# Designing a minibinder for PTS lactose/cellobiose transporter subunit IIA

Target, PTS lactose/cellobiose transporter subunit IIA: MEGIELIAFDIISNVGMAKSLAVEALRDVREGKYDEAEKKMNEASECLVKGHHAHTSLIQKEAAGEKVEFSLIIMHAEDQMMAAETIKSLIEEMIEMFKQLNDK

Starting minibinder: GSDEAKELLDRIDSLAVLMKEVYKRFERVNILFLSFLSRASSSSDSDAKEEAKELFKFFFARQQQYLEILKDLAETMKEIVEKLEEMDDD

Predicted complex (target, then binder):
């Protein structure tokens, strides 16, 4: 079913972008570019919201009576969504600690 | 001072727990890819094999990105620890 796989790819692409933006923000902080980092972290959050919206559409299909077949790509998409949340949280903590250490 | 450094050390322990979770998920994805590859290699359907090849390329690129993220996180953690050690000398 094309819709299920497209949803999984949509999740993976959005949370992949979120991870990339968060890492770029971390690199910006290490270079003292805090305003640029904050903007990228906000964009990462928006990408995570898009990933969650795509995931919600999968749940809605199942609730509407559509048979959502289990597949490795769906399991991977859900794992990547959780991984992106964890990575973003970790980077947020690193950014705050880095700011505190350089703000002596 | 010293109290600030202790608080930061506690936060570093929390970061280490999160880093461990990220590494475990990276390892889990590798296991999933091996399972996917094994199933695709046993298929006789040429369309299924071609789709599996495209999925593999997509996931491999994502795993390469993941490795770069892990590298950046580790380098940042090293910098944080080094800066904290410099504070502790004061």
């Amino acid at each position: 079913m094309e819709g299920i796989e497209l949803i999984a790819f949509d999740i993976i692409s959005n949370v992949g972008m979120a991870k990339s933006l968060a890492v770029e923000a971390l690199r910006d902080v290490r270079e003292g570019k805090y305003d640029e980092a904050e903007k990228k972290m906000n964009e990462a959050s928006e990408c995570l919201v898009k990933g969650h919206h795509a995931h919600t559409s999968l749940i809605q299909k199942e609730a509407a009576g559509e048979k959502v077949e289990f597949s490795l790509i769906i399991m991977h998409a859900e794992d990547q969504m959780m991984a992106a949340e964890t990575i973003k949280s970790l980077i947020e903590e690193m950014i705050e600690m880095f700011k505190q250490l350089n703000d002596k | 001072g010293s109290d600030e450094a202790k608080e930061l050390l506690d936060r570093i322990d929390s970061l280490a727990v999160l880093m461990k979770e990220v590494y475990k998920r990276f390892e889990r994805v590798n296991i999933l890819f091996l399972s996917f590859l094994s199933r695709a290699s046993s298929s006789s359907d040429s369309d299924a094999k071609e789709e599996a090849k495209e999925l593999f390329k997509f996931f491999f690129a994502r795993q390469q990105q993941y490795l770069e993220i892990l590298k950046d996180l580790a380098e940042t953690m090293k910098e944080i620890v080094e800066k904290l050690e410099e504070m502790d000398d004061d």

All structures and binding outcomes here are computed, not measured.

## Around target D79 and R30

What does R25L/V29K, in the binder's first helix, do?

Prediction: It ranks worse than the starting design, which remains the working design. R25 forms a salt bridge with target D79, and V29 rests on target H76. The candidate cannot be placed reliably, and neither mutation can be singled out.

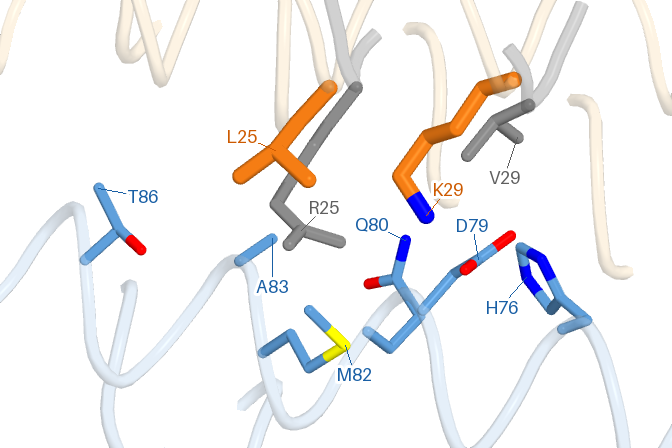
R25L/V29K near target H76, D79 and M82, with old side chains gray, new ones orange and target residues blue. Dashes in these pictures mark polar contacts in a single prediction; the text counts only contacts that most of the models share.

What about V29L alone?

Prediction: The ranking is essentially unchanged, so the working design stays. Leucine meets target H76 as valine does, suggesting room for a larger nonpolar side chain but no reward.

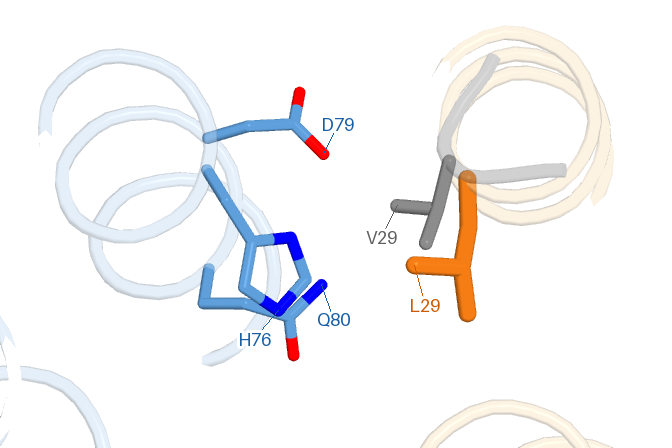
V29L beside target H76, D79 and Q80.

How does E79M, in the second helix, fare?

Prediction: It ranks level and is not adopted. A salt bridge to target R30 gives way to nonpolar contact with R30 and target F98, perhaps an even trade.

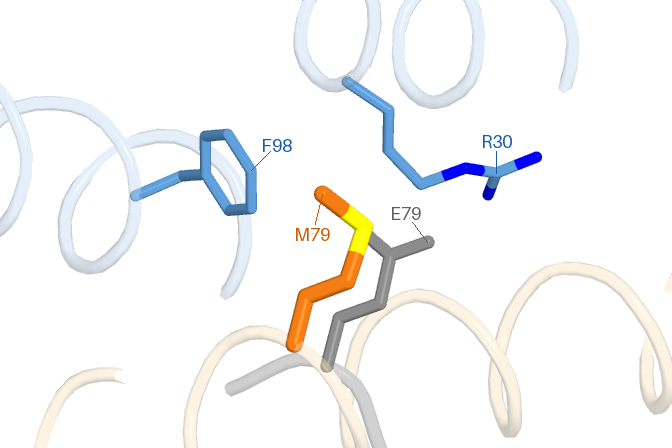
E79M with target R30 and F98.

What follows from V29F/R62Y, one mutation on each helix?

Prediction: Little difference is expected, and neither is kept. F29 still touches target H76, while position 62 moves from target I12 to H76 and Q80. The two aromatic rings fit without evident benefit.

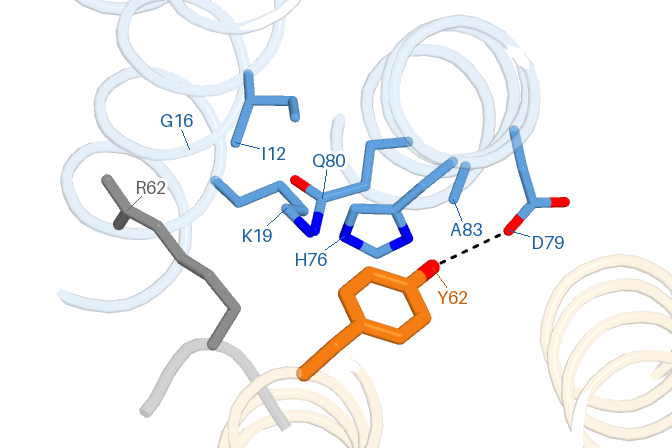
R62Y near target I12, H76 and Q80.

And R11V/F59Y/D72W?

Prediction: This candidate is expected to hurt badly and is dropped. It removes R11's salt bridge to target E93 and D72's to target R27 and R30, and adds a hydroxyl to the ring against target H76. The lost charge pairs may matter, but no dependable binding mode emerges.

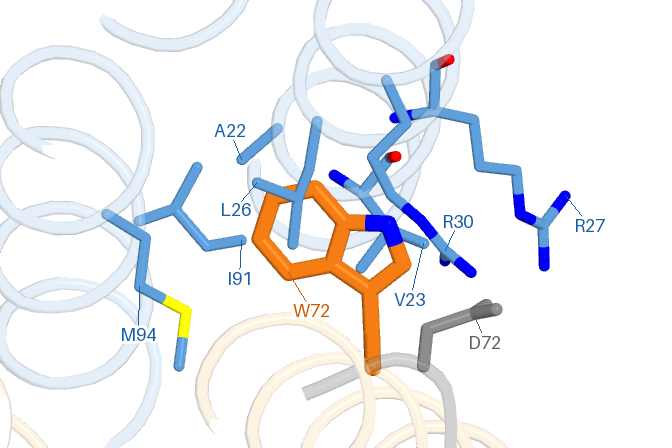
D72W near target V23, R27 and R30, with the variant laid onto the earlier design's pose.

## Target H76 and the helix beyond it

How does F59I/R62D, in the second helix, compare?

Prediction: It ranks better and becomes the working design. I59 keeps the contact with target H76. Where arginine leans on target I12, aspartate hydrogen-bonds to H76 and touches target Q80. A short acceptor plausibly suits the histidine, though the two mutations share the credit.

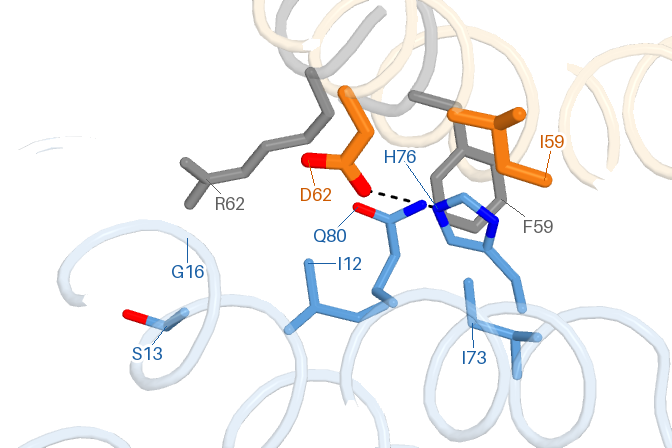
F59I/R62D near target I12, H76 and Q80.

What does L8N/R39Q/E75M change?

Prediction: The ranking hardly moves, so it is set aside. N8 exchanges packing on target M97 and Q100 for a hydrogen bond to Q100. Q39 lets go of target L72, and M75 lies against target R30 without glutamate's salt bridge.

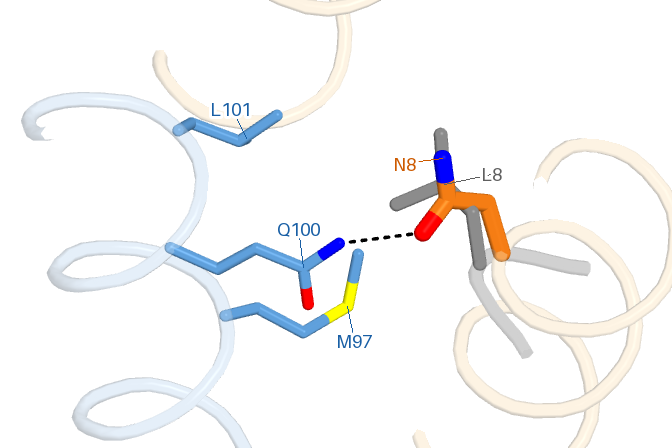
L8N with target M97, Q100 and L101.

Where does R25I/I59L/I80W land?

Prediction: It ranks far worse and is discarded. Arginine's pairing with target D79 goes, the side chain on target H76 changes shape, and tryptophan replaces an isoleucine nestled among target M94, M97 and F98. Crowding is possible, but the modelled complex is too uncertain to tell.

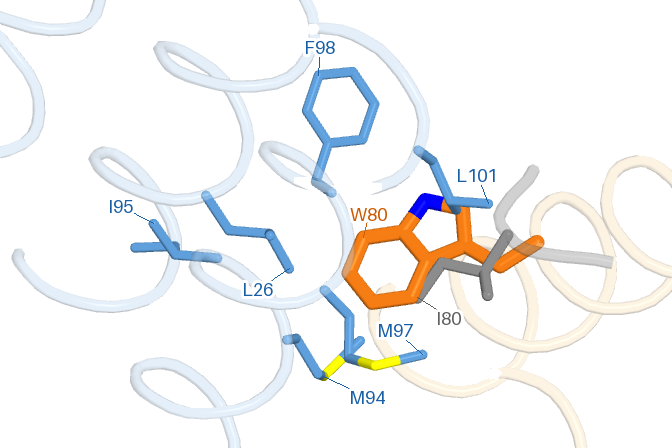
I80W among target M94, M97 and F98.

What happens with R11N/V29H/Q65L?

Prediction: It is expected to hurt and is not kept. N11 retains a hydrogen bond to target Q100 but loses the salt bridge to target E93. L65 cannot make glutamine's hydrogen bonds to target G16, K19 and S20. These losses may outweigh H29's new bond to target Q80.

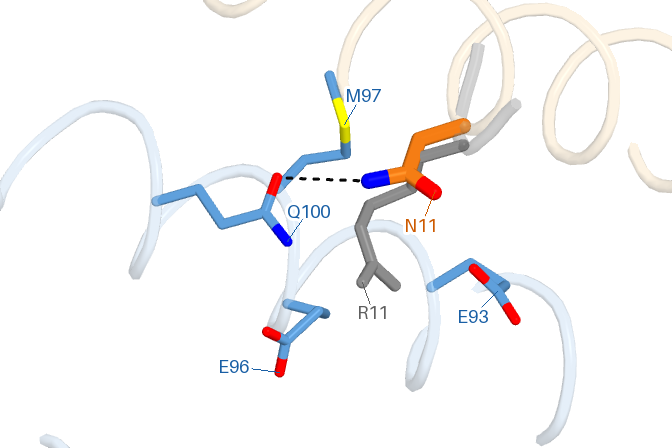
R11N near target E93, M97 and Q100.

How about E4Q/R25E/F36Y, along the first helix?

Prediction: This ranks worse, leaving the working design in place. Q4 gives up a salt bridge to target K104, and E25 faces target D79 with a like charge where arginine pairs with it. Y36 stays on target L72, so the charge changes look the likelier cause.

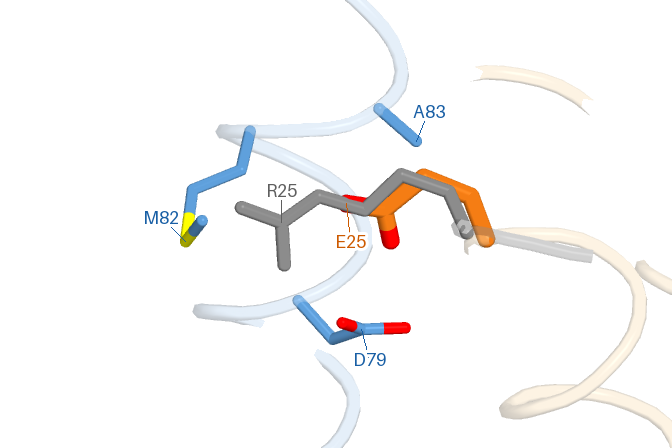
R25E with target D79, M82 and A83.

## The patches at target L90 and L72

What is the effect of M19E/Y66Q/L73R?

Prediction: A large setback is expected, and the candidate is dropped. M19 covers target L90, Y66 covers target A83 and I87, and L73 covers target L90, I91 and M94. The replacements yield no trustworthy complex, probably because polar and charged groups suit this greasy surface poorly.

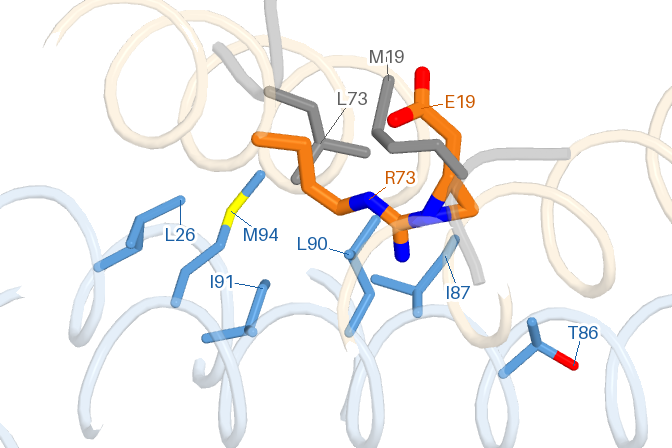
M19E/L73R near target L90, I91 and M94, with the variant laid onto the earlier design's pose.

And L15K/L55I/E75R?

Prediction: It ranks far worse and is not adopted. K15 gains a salt bridge to target E93 but, unlike leucine, brings charge beside target L90 and M97. Position 55 shifts from target F9 and I73 to L72, and R75 turns attraction to target R30 into repulsion. Any of these could contribute.

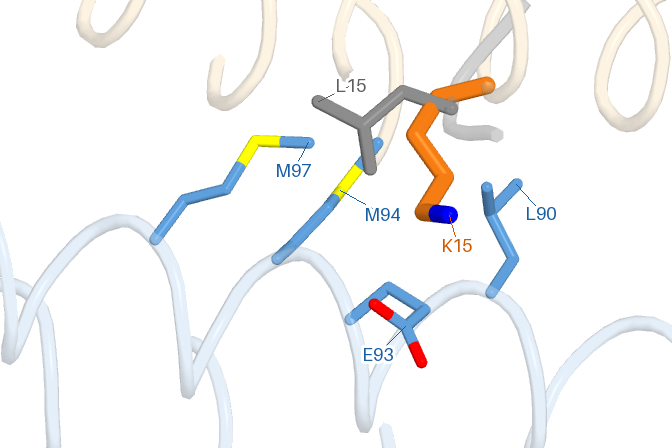
L15K among target L90, E93, M94 and M97.

What comes of F36W/I59N?

Prediction: The pair is expected to hurt, so the working design stands. W36 keeps target L72 and also reaches target H76, but N59 only grazes H76, possibly leaving it less well covered than isoleucine does.

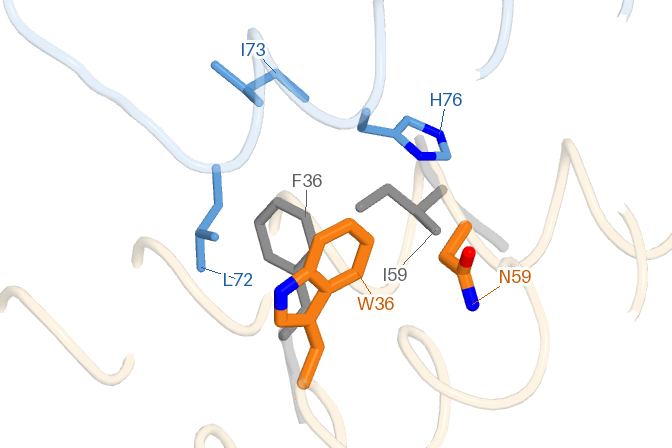
F36W/I59N with target L72, I73 and H76.

How does F36W fare within F36W/R39F/M87D?

Prediction: The candidate ranks about the same and is passed over. W36 stays on target L72, F39 loses arginine's hold on it, and D87 touches target K104 as methionine does. Tryptophan seems tolerable, which points toward I59N in the previous candidate.

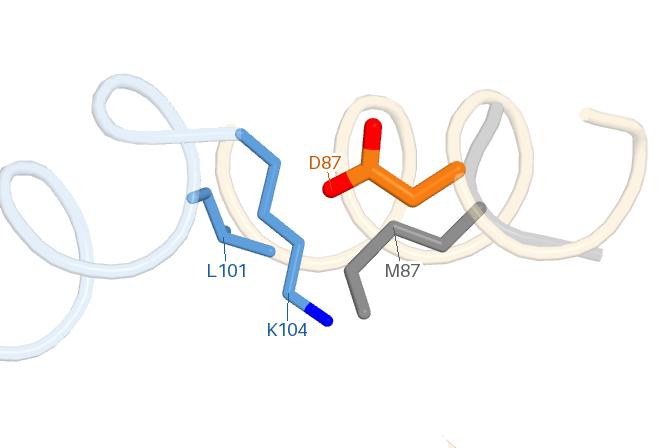
M87D beside target L101 and K104.

## The edges of the interface and target M97

What does L55H do in the second helix?

Prediction: It ranks better and is carried forward. Histidine preserves leucine's packing on target F9 and I73 and adds a hydrogen bond to target E5. A ring that can do both may suit this border between nonpolar and charged surface.

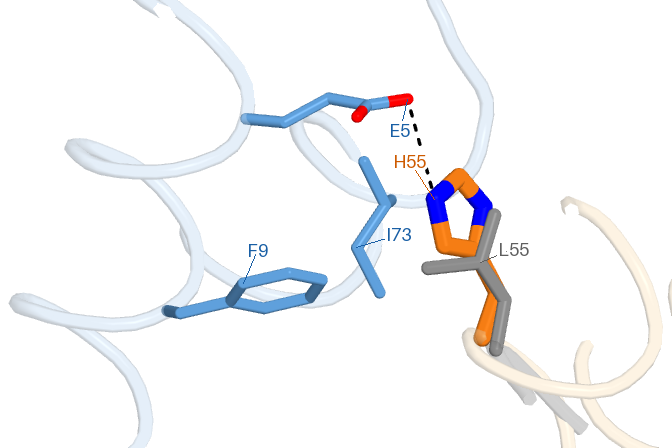
L55H with target E5, F9 and I73.

How does R25T/D72E compare?

Prediction: No real change is expected, and it is not kept. E72 preserves aspartate's salt bridges to target R27 and R30. T25 touches target A83 but loses the bridge to target D79, so that bridge appears dispensable, at least in this pairing.

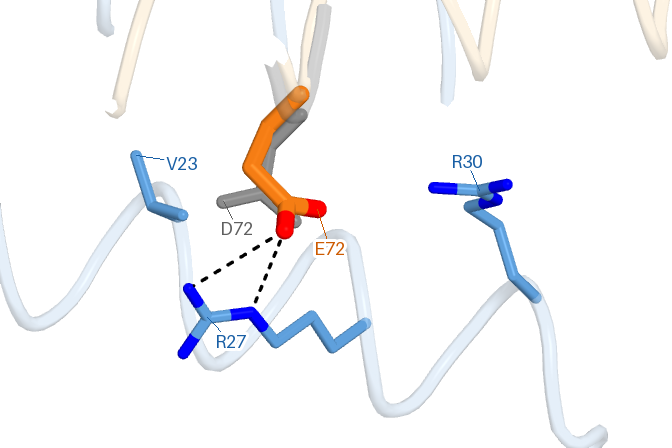
D72E with target V23, R27 and R30.

What about L8I/L18F/I80L, across both helices?

Prediction: The trio is expected to help and becomes the working design. Position 8 extends from target M97 to Q100 and L101. Position 18 keeps target L90 and swaps S89 for T86, while position 80 stays on target M94, M97 and F98. A closer nonpolar fit is a plausible reason.

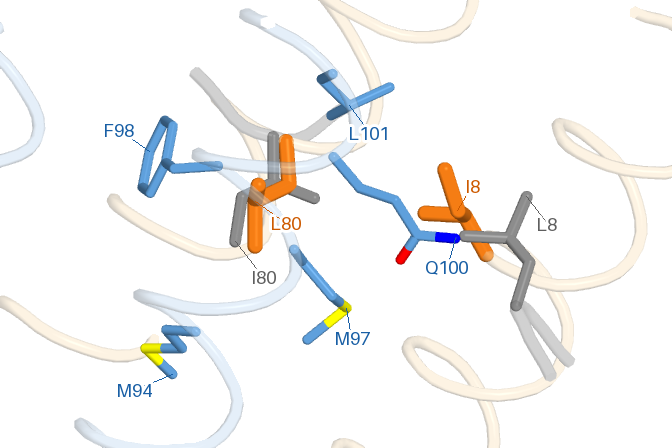
L8I/I80L near target M94, M97, F98 and L101.

Where does F36E/A52V/M87F rank?

Prediction: It ranks better, and all three are retained. E36 keeps target L72 but loses target F70, V52 skims L72 as alanine does, and F87 takes over methionine's contacts with target L101 and K104. These contacts do not explain the gain.

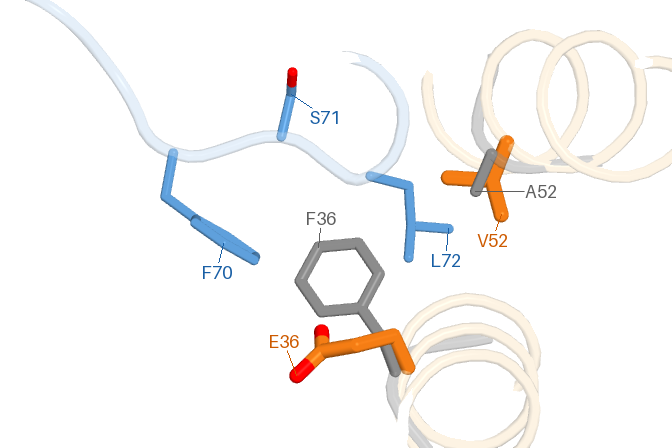
F36E/A52V near target F70, S71 and L72.

What happens when I8L restores the original leucine?

Prediction: It ranks far worse, so isoleucine stays. Both touch target M97, Q100 and L101, leaving no local explanation. Farther off, binder F33 loses target M75 and H76, and binder F58 loses target I12, so the binder may sit differently.

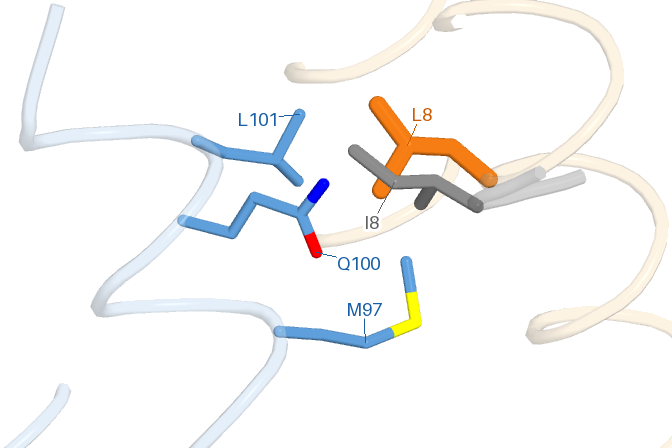
I8L with target M97, Q100 and L101.

## What the target wants

The best design carries L8I/L18F/F36E/A52V/L55H/F59I/R62D/I80L/M87F. It ranks far better than the start, and its interface is predicted with confidence.

Final design: GSDEAKEILDRIDSLAVFMKEVYKRFERVNILFLSELSRASSSSDSDAKEEVKEHFKFIFADQQQYLEILKDLAETMKELVEKLEEFDDD

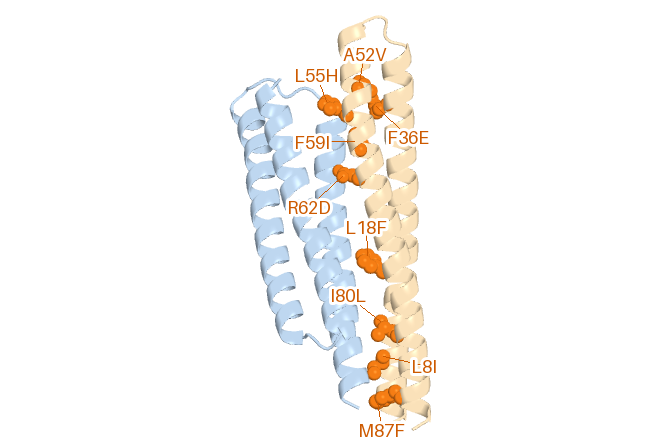
The whole final complex, with the target pale blue, the binder pale orange and side chains that differ from the start as orange spheres.

The predictions favor nonpolar cover for the target stripe running from I87 through L90, M94, M97 and F98 to L101, supplied by binder I8, L15, F18, M19, Y66, L73, L80 and F87. Shape matters too: in the final design, isoleucine at 8 is strongly preferred to leucine.

Near target H76 they favor binder I59 with the hydrogen-bonding D62. Histidine at 55 is preferred to leucine beside target I73, although its bond to target E5 is absent from the final model.

Along the edges, they favor keeping binder R11 opposite target E93 and acidic residues near target R30, though the salt bridges from binder 25, 75 and 79 can each be lost without a net penalty in some candidates.

Judging from combined mutations, the things to avoid are charges on the nonpolar stripe, like charges facing target D79 or R30, and tryptophan at binder 72 or 80.